# An antibody Fv against an AA1-like domain-containing protein

Target, an AA1-like domain-containing protein from Cyanophyceae: MLLNSQHKIGIFLSCLATTTALNMPIASANPLDFRLHNHTRYTIVRIQVSDSRNTNWGPNLIQGNPLRPGEDTNINFNGPVNWCLFDIKAVFSDGDYGEKYEVNLCQITDFYFNP

Starting Fv, numbered sequentially along each chain: VH: QVQLQESGPGLVKPSETLSLTCTVSGGSISSSDVFWGWIRQPPGKGLEWIGSIKGSRKKFYNPSLKSRVTISVDTSKNQFSLKMNSMTAADTAVYYCARELLYRSEHFDMPSAHLLDYWGQGTLVTVSS VL: QSALTQPPSVSGAPGQRVAISCTGSSAGIFRNTKIHWYQQLPRTAPKLLIYGSNKRPSGVPDRFSGSQSGTSASLVITGLQPEDEADYFCQSVEASTDIHVFGTGTKVTVL

Folding the sequences together gives this model.
Amino acid sequence: MLLNSQHKIGIFLSCLATTTALNMPIASANPLDFRLHNHTRYTIVRIQVSDSRNTNWGPNLIQGNPLRPGEDTNINFNGPVNWCLFDIKAVFSDGDYGEKYEVNLCQITDFYFNP
Amino acid sequence: QVQLQESGPGLVKPSETLSLTCTVSGGSISSSDVFWGWIRQPPGKGLEWIGSIKGSRKKFYNPSLKSRVTISVDTSKNQFSLKMNSMTAADTAVYYCARELLYRSEHFDMPSAHLLDYWGQGTLVTVSS
Amino acid sequence: QSALTQPPSVSGAPGQRVAISCTGSSAGIFRNTKIHWYQQLPRTAPKLLIYGSNKRPSGVPDRFSGSQSGTSASLVITGLQPEDEADYFCQSVEASTDIHVFGTGTKVTVL
């Protein structure tokens, strides 16, 4: 199937019940942050996410932390947001790879790799 | 169908800059899922990839040439161009432009490997004093 | 320079079978990416012959076939014809670097 993109749902970081007896603060989320899901049967060893205006792919965002079949992980961004369209590249442990261009990270919270 | 045609000088002096243009007809240079590439072939030798570009933004260059190569797109003229600085005799070659089509992966639902499905006829560039 | 090695030449008589190997010096570039093949007739531009390891574009005769296994890919020509005399190049893209790699090239001679 296609890689899924889901609309940003306006991240709620609620400091729910933690206020009553606990003290868990709400961490501020970057609008570009998303959760990456590996629904394939193959291990992902490299994820690169690049501003669609950039000429380079950038660093491996999961260096040293391969994403095994069925696993997911958070991809977090720092800094101000002035652009929403990003290119995504994934490389699997067997060397197969894929590229998806102009993904609107301002509109999704989850990105899926599906068979 | 899609046709590509190289144009530019056939003779360049050492240390000068090569400038070539590829005109695309029968298709749009802005088509999705395609890259546009430059490849060269020294006389009697094999093929060497120079670089590829998608739109005006995503660019990849052969690391051995990267410091002196620029590829650009002019969408209004449906053209893309190669600029290569500091030419030497070793740069004498036939220069080809080509269309790169993304091939779908068999492991998952994203495009992957790039194939070169249309080539220009090539233009010989000689570097000589 | 190329990480995909091909024999410099192969030959066969008309009607015979020839095979051209394409072998990677590194399992990464070649084991897990698709190999494409190009035919270059004398003094002409290369032409796509086989893509995705084993698929033929429209207009390519079925006597041309490709396969890929392990660290090796192969182009096979059955029923060799005089017009098949050309240079043949394999090609792929290295996944971790996006470098396009061509094979060293093979000249096919029809005896």
């Amino acid at each position: 199937m296609l890689l899924n993109s889901q609309h940003k749902i306006g991240i709620f970081l609620s400091c729910l019940a933690t206020t009553t007896a606990l003290n868990m603060p709400i961490a501020s989320a970057n609008p570009l942050d998303f959760r990456l899901h590996n629904h394939t049967r193959y291990t992902i060893v490299r994820i690169q996410v690049s501003d669609s205006r950039n000429t380079n792919w950038g660093p491996n965002l999961i260096q040293g932390n391969p994403l095994r079949p069925g696993e997911d992980t958070n991809i977090n961004f720092n800094g101000p947001v002035n652009w929403c369209l990003f290119d995504i590249k994934a490389v699997f442990s067997d060397g197969d790879y894929g590229e998806k261009y102009e993904v609107n990270l301002c509109q999704i919270t989850d990105f899926y790799f599906n068979p | 169908q899609v046709q590509l045609q190289e144009s530019g000088p056939g003779l360049v002096k050492p240390s000068e800059t090569l400038s070539l243009t590829c005109t695309v007809s029968g298709g749009s240079i802005s088509s999705s899922d395609v890259f546009w590439g430059w490849i060269r072939q020294p006389p009697g030798k094999g093929l060497e990839w120079i670089g590829s570009i998608k739109g005006s933004r995503k660019k990849f260059y052969n690391p051995s040439l990267k410091s002196r190569v620029t590829i650009s797109v002019d969408t209004s003229k449906n053209q893309f161009s190669l600029k290569m600085n500091s030419m030497t005799a070793a740069d004498t070659a036939v220069y080809y432009c080509a269309r790169e089509l993304l091939y779908r992966s068999e492991h998952f639902d994203m495009p992957s490997a790039h194939l070169l499905d249309y080539w220009g006829q090539g233009t010989l560039v000689t570097v000589s004093s | 320079q190329s990480a995909l090695t091909q024999p410099p030449s192969v030959s066969g008589a008309p009607g015979q079978r020839v095979a051209i190997s394409c072998t990677g010096s590194s399992a990464g570039i070649f084991r897990n990416t698709k190999i494409h093949w190009y035919q270059q007739l004398p003094r002409t531009a290369p032409k796509l012959l086989i893509y995705g390891s084993n698929k033929r574009p429209s207009g390519v005769p079925d006597r041309f076939s490709g396969s890929q296994s392990g660290t090796s890919a192969s182009l096979v020509i059955t029923g060799l014809q005089p017009e098949d005399e050309a240079d043949y190049f394999c090609q792929s893209v290295e996944a971790s670097t996006d470098i396009h790699v061509f094979g060293t090239g093979t000249k096919v001679t029809v005896l």

All structures here are modeled, so every effect on binding is a prediction rather than a measurement.

## The CDR-H2 edge

After F to L at heavy-chain position 60, the binder likely binds as before. F60 rests against target W57, whereas the smaller leucine finds no lasting partner. This aromatic contact appears dispensable, and the starting design remains the parent sequence.

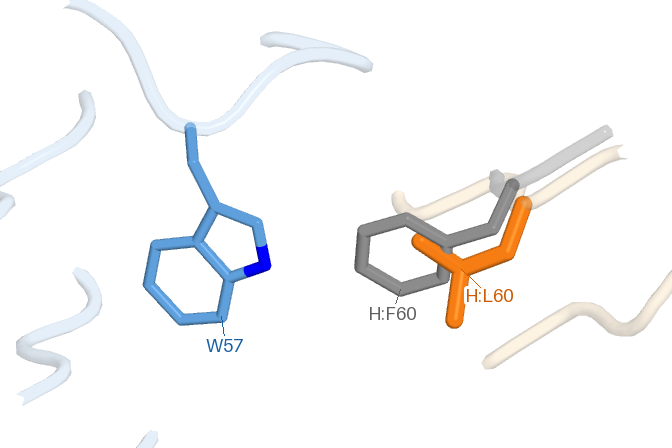
F to L at heavy-chain position 60 beside target W57, with the old side chain gray, the new one orange and target residues blue. These views use one predicted model apiece and draw its polar contacts as dashes; the text goes by what most predictions agree on, which may be fewer bonds.

Introduced together, K to R at heavy-chain positions 54 and 59 are a predicted improvement for binding. R54 keeps the lysine's contact with target Y101. K59 only grazes target T55, but R59 forms a backbone-to-backbone hydrogen bond with it, and heavy-chain K58 gains a bond to the target D51 backbone. Since charge is conserved, better seating of the loop may be the cause. Both changes enter the parent sequence.

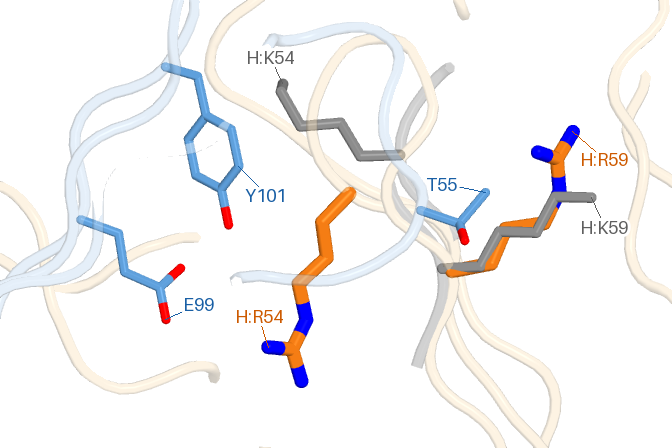
K to R at heavy-chain positions 54 and 59, with target T55, E99 and Y101.

## The loops along the target's strands

Against the parent sequence, P to L at heavy-chain position 111, with F to G at light-chain position 30 and V to F at light-chain position 93, is predicted to make a far better binder. L111 retains proline's backbone bond to target E99. G30 brushes target D94, where F30 has no stable contact, and neighboring light-chain R31 gains a backbone bond to D94. F93 lies against target Y97, which valine hardly reaches. Added aromatic contact and freer backbones could both help, though their shares are unknown. All three changes are kept.

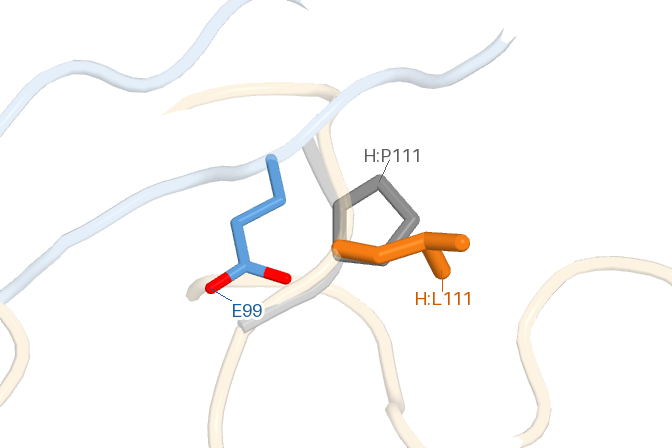
P to L at heavy-chain position 111, with target E99.

With R to I at heavy-chain position 54, R to M at heavy-chain position 57 and A to G at light-chain position 95, the binder is expected to hold the target less firmly. I54 still meets target Y101 but cannot make the salt bridge that R54 now forms with target E102. M57, like arginine, lies against target R53. G95 keeps its backbone bond to target K89 but lacks the methyl group that touches target Y97. Either loss could contribute, and the parent sequence stands.

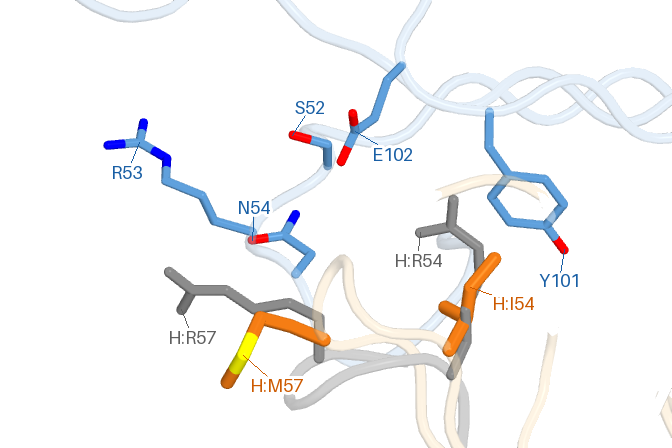
R to I at heavy-chain position 54 and R to M at 57, with target R53, Y101 and E102.

## Around target D94 and D96

For H to R at heavy-chain position 107, the computed verdict on binding is favorable. This CDR-H3 histidine contacts target Y42, F92, D94 and D96, hydrogen bonding to D94. Arginine stays against Y42 and forms salt bridges with both aspartates. Histidine is mostly uncharged at neutral pH, so a lasting positive charge probably suits this acidic patch better. R107 joins the parent sequence.

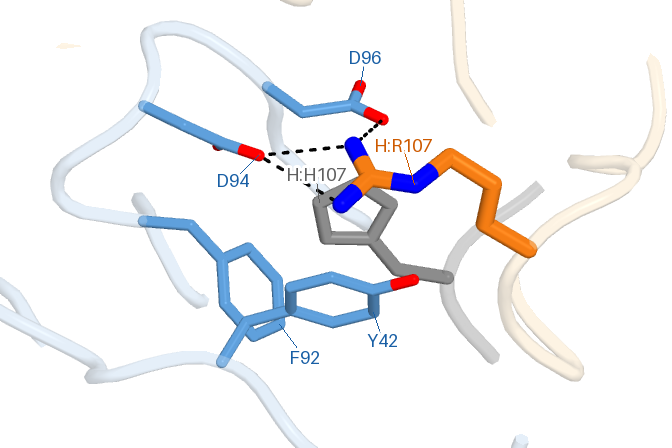
H to R at heavy-chain position 107, with target Y42, F92, D94 and D96.

The predicted effect of R to Y at heavy-chain position 57, N to S at light-chain position 32 and S to L at light-chain position 96 is neutral. Y57 keeps the contact with target R53. S32 preserves asparagine's hydrogen bonds to target D94 and also touches target D96. L96 stays against target R46, adding a backbone bond to it and contact with target V91. Losses elsewhere, including the bond from light-chain R31 to target D94, may offset these gains. None of the changes is adopted.

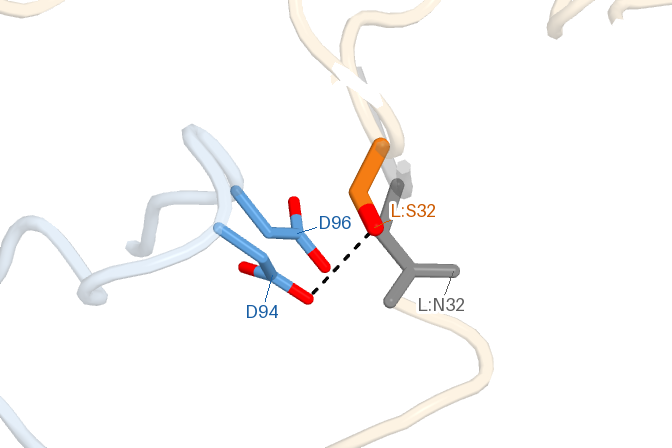
N to S at light-chain position 32, with target D94 and D96.

## The heavy-chain loops and their neighbors

After R to H at heavy-chain position 57, F to L at heavy-chain position 60 and N to D at light-chain position 54, the binder likely binds about as well as before. H57 still meets target R53, L60 again loses target W57, and light-chain position 54 makes no lasting contact with either side chain. These sites appear tolerant, and the parent sequence is unchanged.

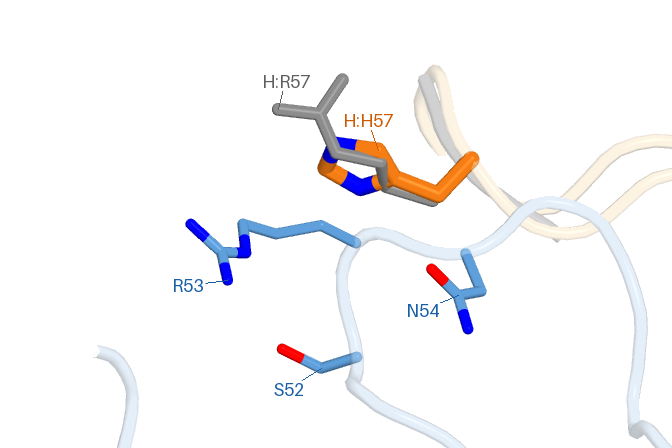
R to H at heavy-chain position 57, with target S52, R53 and N54.

Introduced into the heavy chain, L to R at position 102, D to L at 109, L to M at 111 and S to G at 112 are a large predicted setback. R102 keeps target Y101 and adds a salt bridge to target E99. L109 extends the contact with target M1 to L2, and M111 keeps the backbone bond to E99. G112 still bonds to target Y97 but loses serine's hydrogen bond to target D96. That aspartate also loses its salt bridge with light-chain K34 and some contact with heavy-chain R107. Disruption around D96 may outweigh the additions, although no single change can be blamed. The variant is dropped.

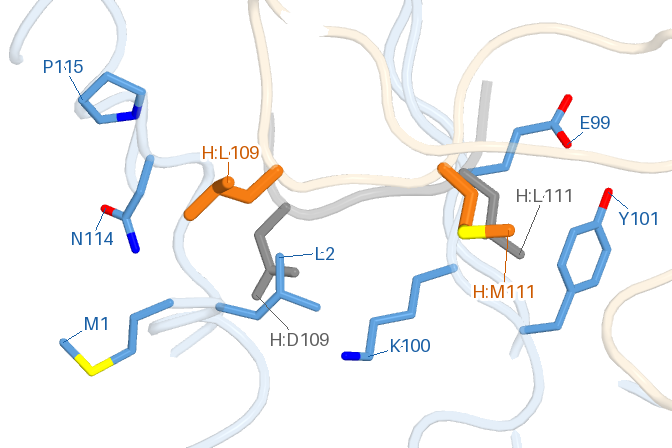
D to L at heavy-chain position 109 and L to M at 111, with target M1, L2, E99, Y101 and N114.

Compared with the parent sequence, R to L at heavy-chain position 59 and H to R at heavy-chain position 114 are predicted to leave binding unchanged. L59 makes less contact with target T55 but keeps the backbone bond, which needs no particular side chain. R114 stays against target Y97 and trades histidine's hydrogen bond to target E99 for a salt bridge. Another charge pair is evidently no guarantee of a gain, and neither change is retained.

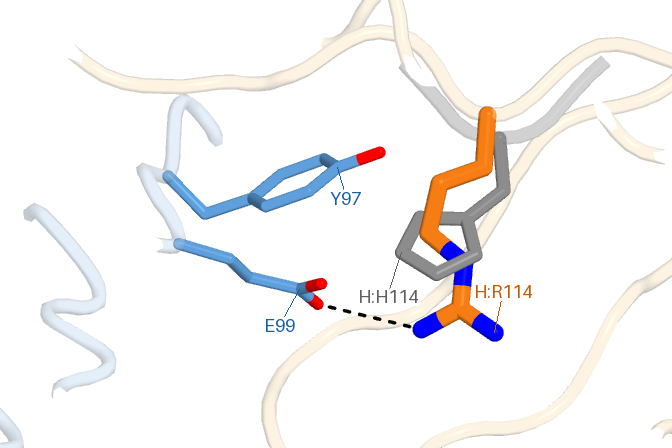
H to R at heavy-chain position 114, with target Y97 and E99.

With R to W at heavy-chain position 59 and R to F at heavy-chain position 107, the modeled binder holds the target less firmly. W59 preserves the contacts with target T55 and adds a hydrogen bond. F107 gives up target Y42 and the salt bridges to target D94 and D96, merely skimming target N114 and P115. Given the earlier result for arginine alone, its removal at 107 is the likelier cause. The parent sequence stays.

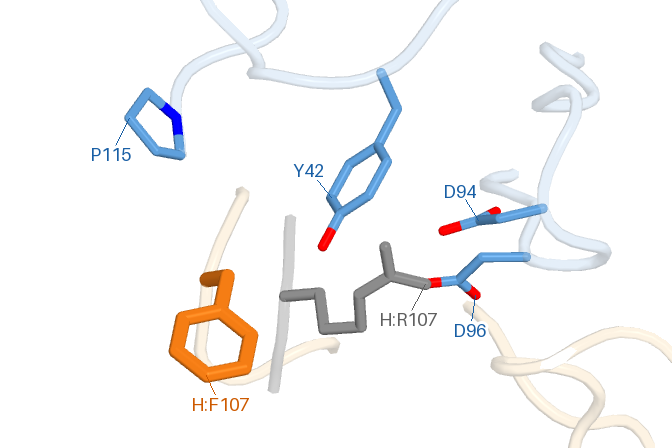
R to F at heavy-chain position 107, with target Y42, D94, D96 and P115.

For K to A at heavy-chain position 58 with N to H at light-chain position 32, the computed verdict is strongly unfavorable. K58 hydrogen bonds to target S50 and the N54 backbone, lies along target N56 and W57, and forms a salt bridge with target D87. Alanine touches only target T55. H32 contacts target D94 and D96 but loses asparagine's hydrogen bonds to D94. Both changes dismantle polar networks, so both may contribute, and neither is kept.

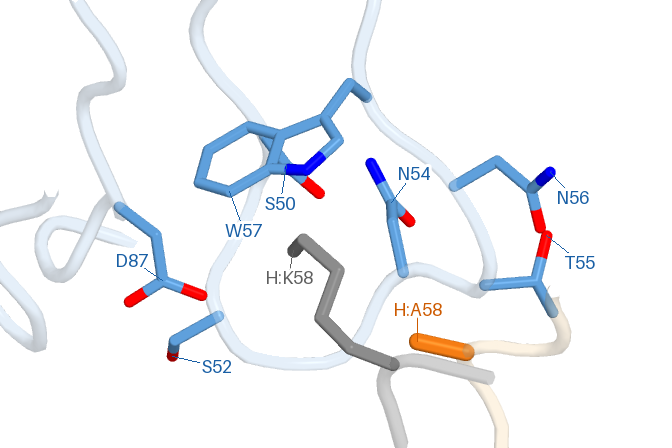
K to A at heavy-chain position 58, with target S50, N54, T55, N56, W57 and D87.

## Aromatic contacts and the light-chain loops

The expected effect of F to W at heavy-chain position 108 with S to R at light-chain position 96 is neutral. W108 keeps target F92 and D96 but exchanges target T40 and Y42 for contact and a backbone hydrogen bond with target Y97. Where S96 rests against target R46, arginine only grazes R46 and its surroundings. The larger side chains seem to redistribute contact without improving it, so the parent sequence stands.

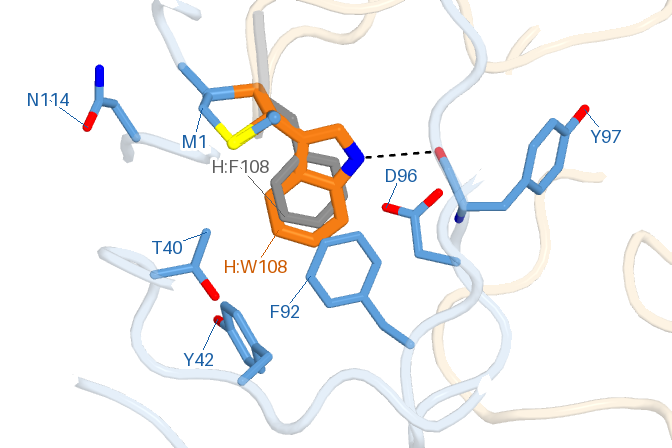
F to W at heavy-chain position 108, with target T40, Y42, F92, D96 and Y97.

After N to S at light-chain position 32 alone, the binder likely binds as before. Serine reproduces asparagine's hydrogen bonds to target D94 and adds contact with target D96. Either small polar residue appears adequate, and N32 stays in the parent sequence.

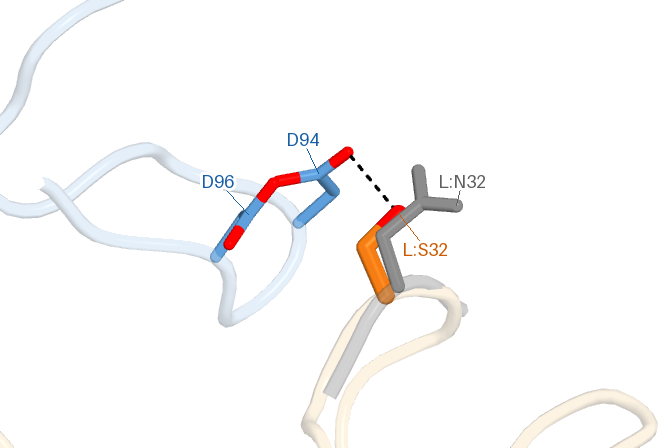
N to S at light-chain position 32, with target D94 and D96.

Introduced together, F to W at heavy-chain position 35, R to Y at heavy-chain position 57, L to M at heavy-chain position 102 and N to S at light-chain position 32 are a predicted improvement. W35, whose ring carries an NH donor, replaces phenylalanine's nonpolar contact with target Y101 with a hydrogen bond. M102 contacts target E99 where leucine meets Y101. Y57 keeps target R53, and S32 keeps target D94. Because Y57 and S32 appear in neutral variants, W35 and M102 are the likelier contributors, though neither is tested alone. All four are carried forward.

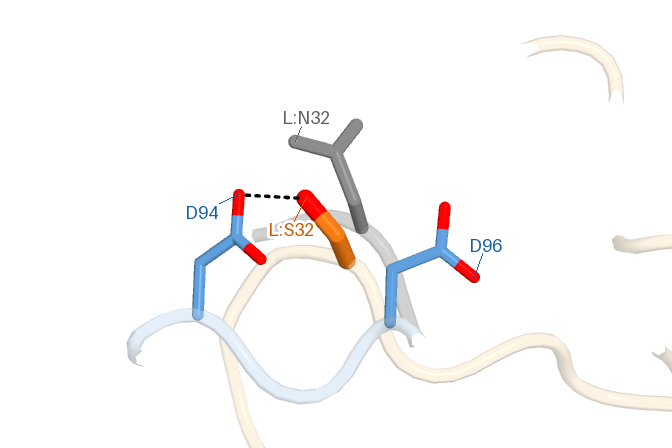
N to S at light-chain position 32, shown beside target D94 and D96.

Against this parent sequence, S to L at light-chain position 96 is predicted to leave binding much the same. Leucine keeps serine's contact with target R46, adds a backbone bond to it and reaches target V91. The contacts do not explain why this brings no gain. S96 is retained.

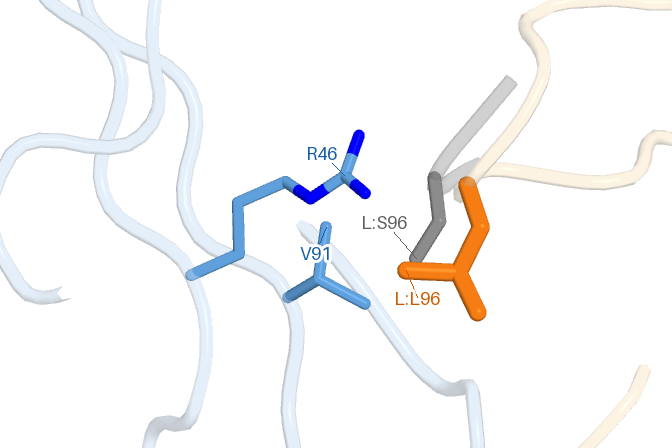
S to L at light-chain position 96, with target R46 and V91.

## The interface as a whole

The best design is the variant that introduces heavy-chain W35, Y57 and M102 with light-chain S32. It is predicted to bind far better than the starting design, with a confidently modeled interface.

Its sequence: VH: QVQLQESGPGLVKPSETLSLTCTVSGGSISSSDVWWGWIRQPPGKGLEWIGSIRGSYKRFYNPSLKSRVTISVDTSKNQFSLKMNSMTAADTAVYYCARELMYRSERFDMLSAHLLDYWGQGTLVTVSS VL: QSALTQPPSVSGAPGQRVAISCTGSSAGIGRSTKIHWYQQLPRTAPKLLIYGSNKRPSGVPDRFSGSQSGTSASLVITGLQPEDEADYFCQSFEASTDIHVFGTGTKVTVL

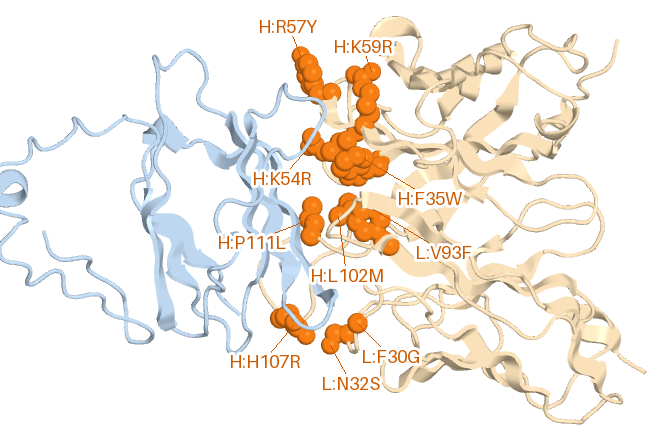
The final complex, with the target pale blue, the binder pale orange and side chains that differ from the start as orange spheres.

The predictions favor positive side chains at two acidic sites: heavy-chain R107 beside target D94 and D96, and heavy-chain K58 beside target D87. The clearest evidence is for R107, which is tested alone. Target D94 also suits a small hydrogen-bonding residue, N or S, at light-chain position 32.

Along the target's strands, the models favor hydrophobic and aromatic contact supported by hydrogen bonds. Heavy-chain F108 and M110 cover the surface around target F92, G98 and F113, while light-chain F93 and A95 meet target Y97. Heavy-chain L111 and H114 bond to target E99, and heavy-chain W35 and R54 engage target Y101.

Heavy-chain positions 57 and 60 and light-chain position 96 appear more permissive. The predictions argue against removing the charge at heavy-chain position 58 or 107 and against combinations that break hydrogen bonds to target D94 or D96, including the one from heavy-chain S112. Extra bulk or an extra salt bridge need not improve predicted binding, particularly when it comes at the cost of existing polar contacts.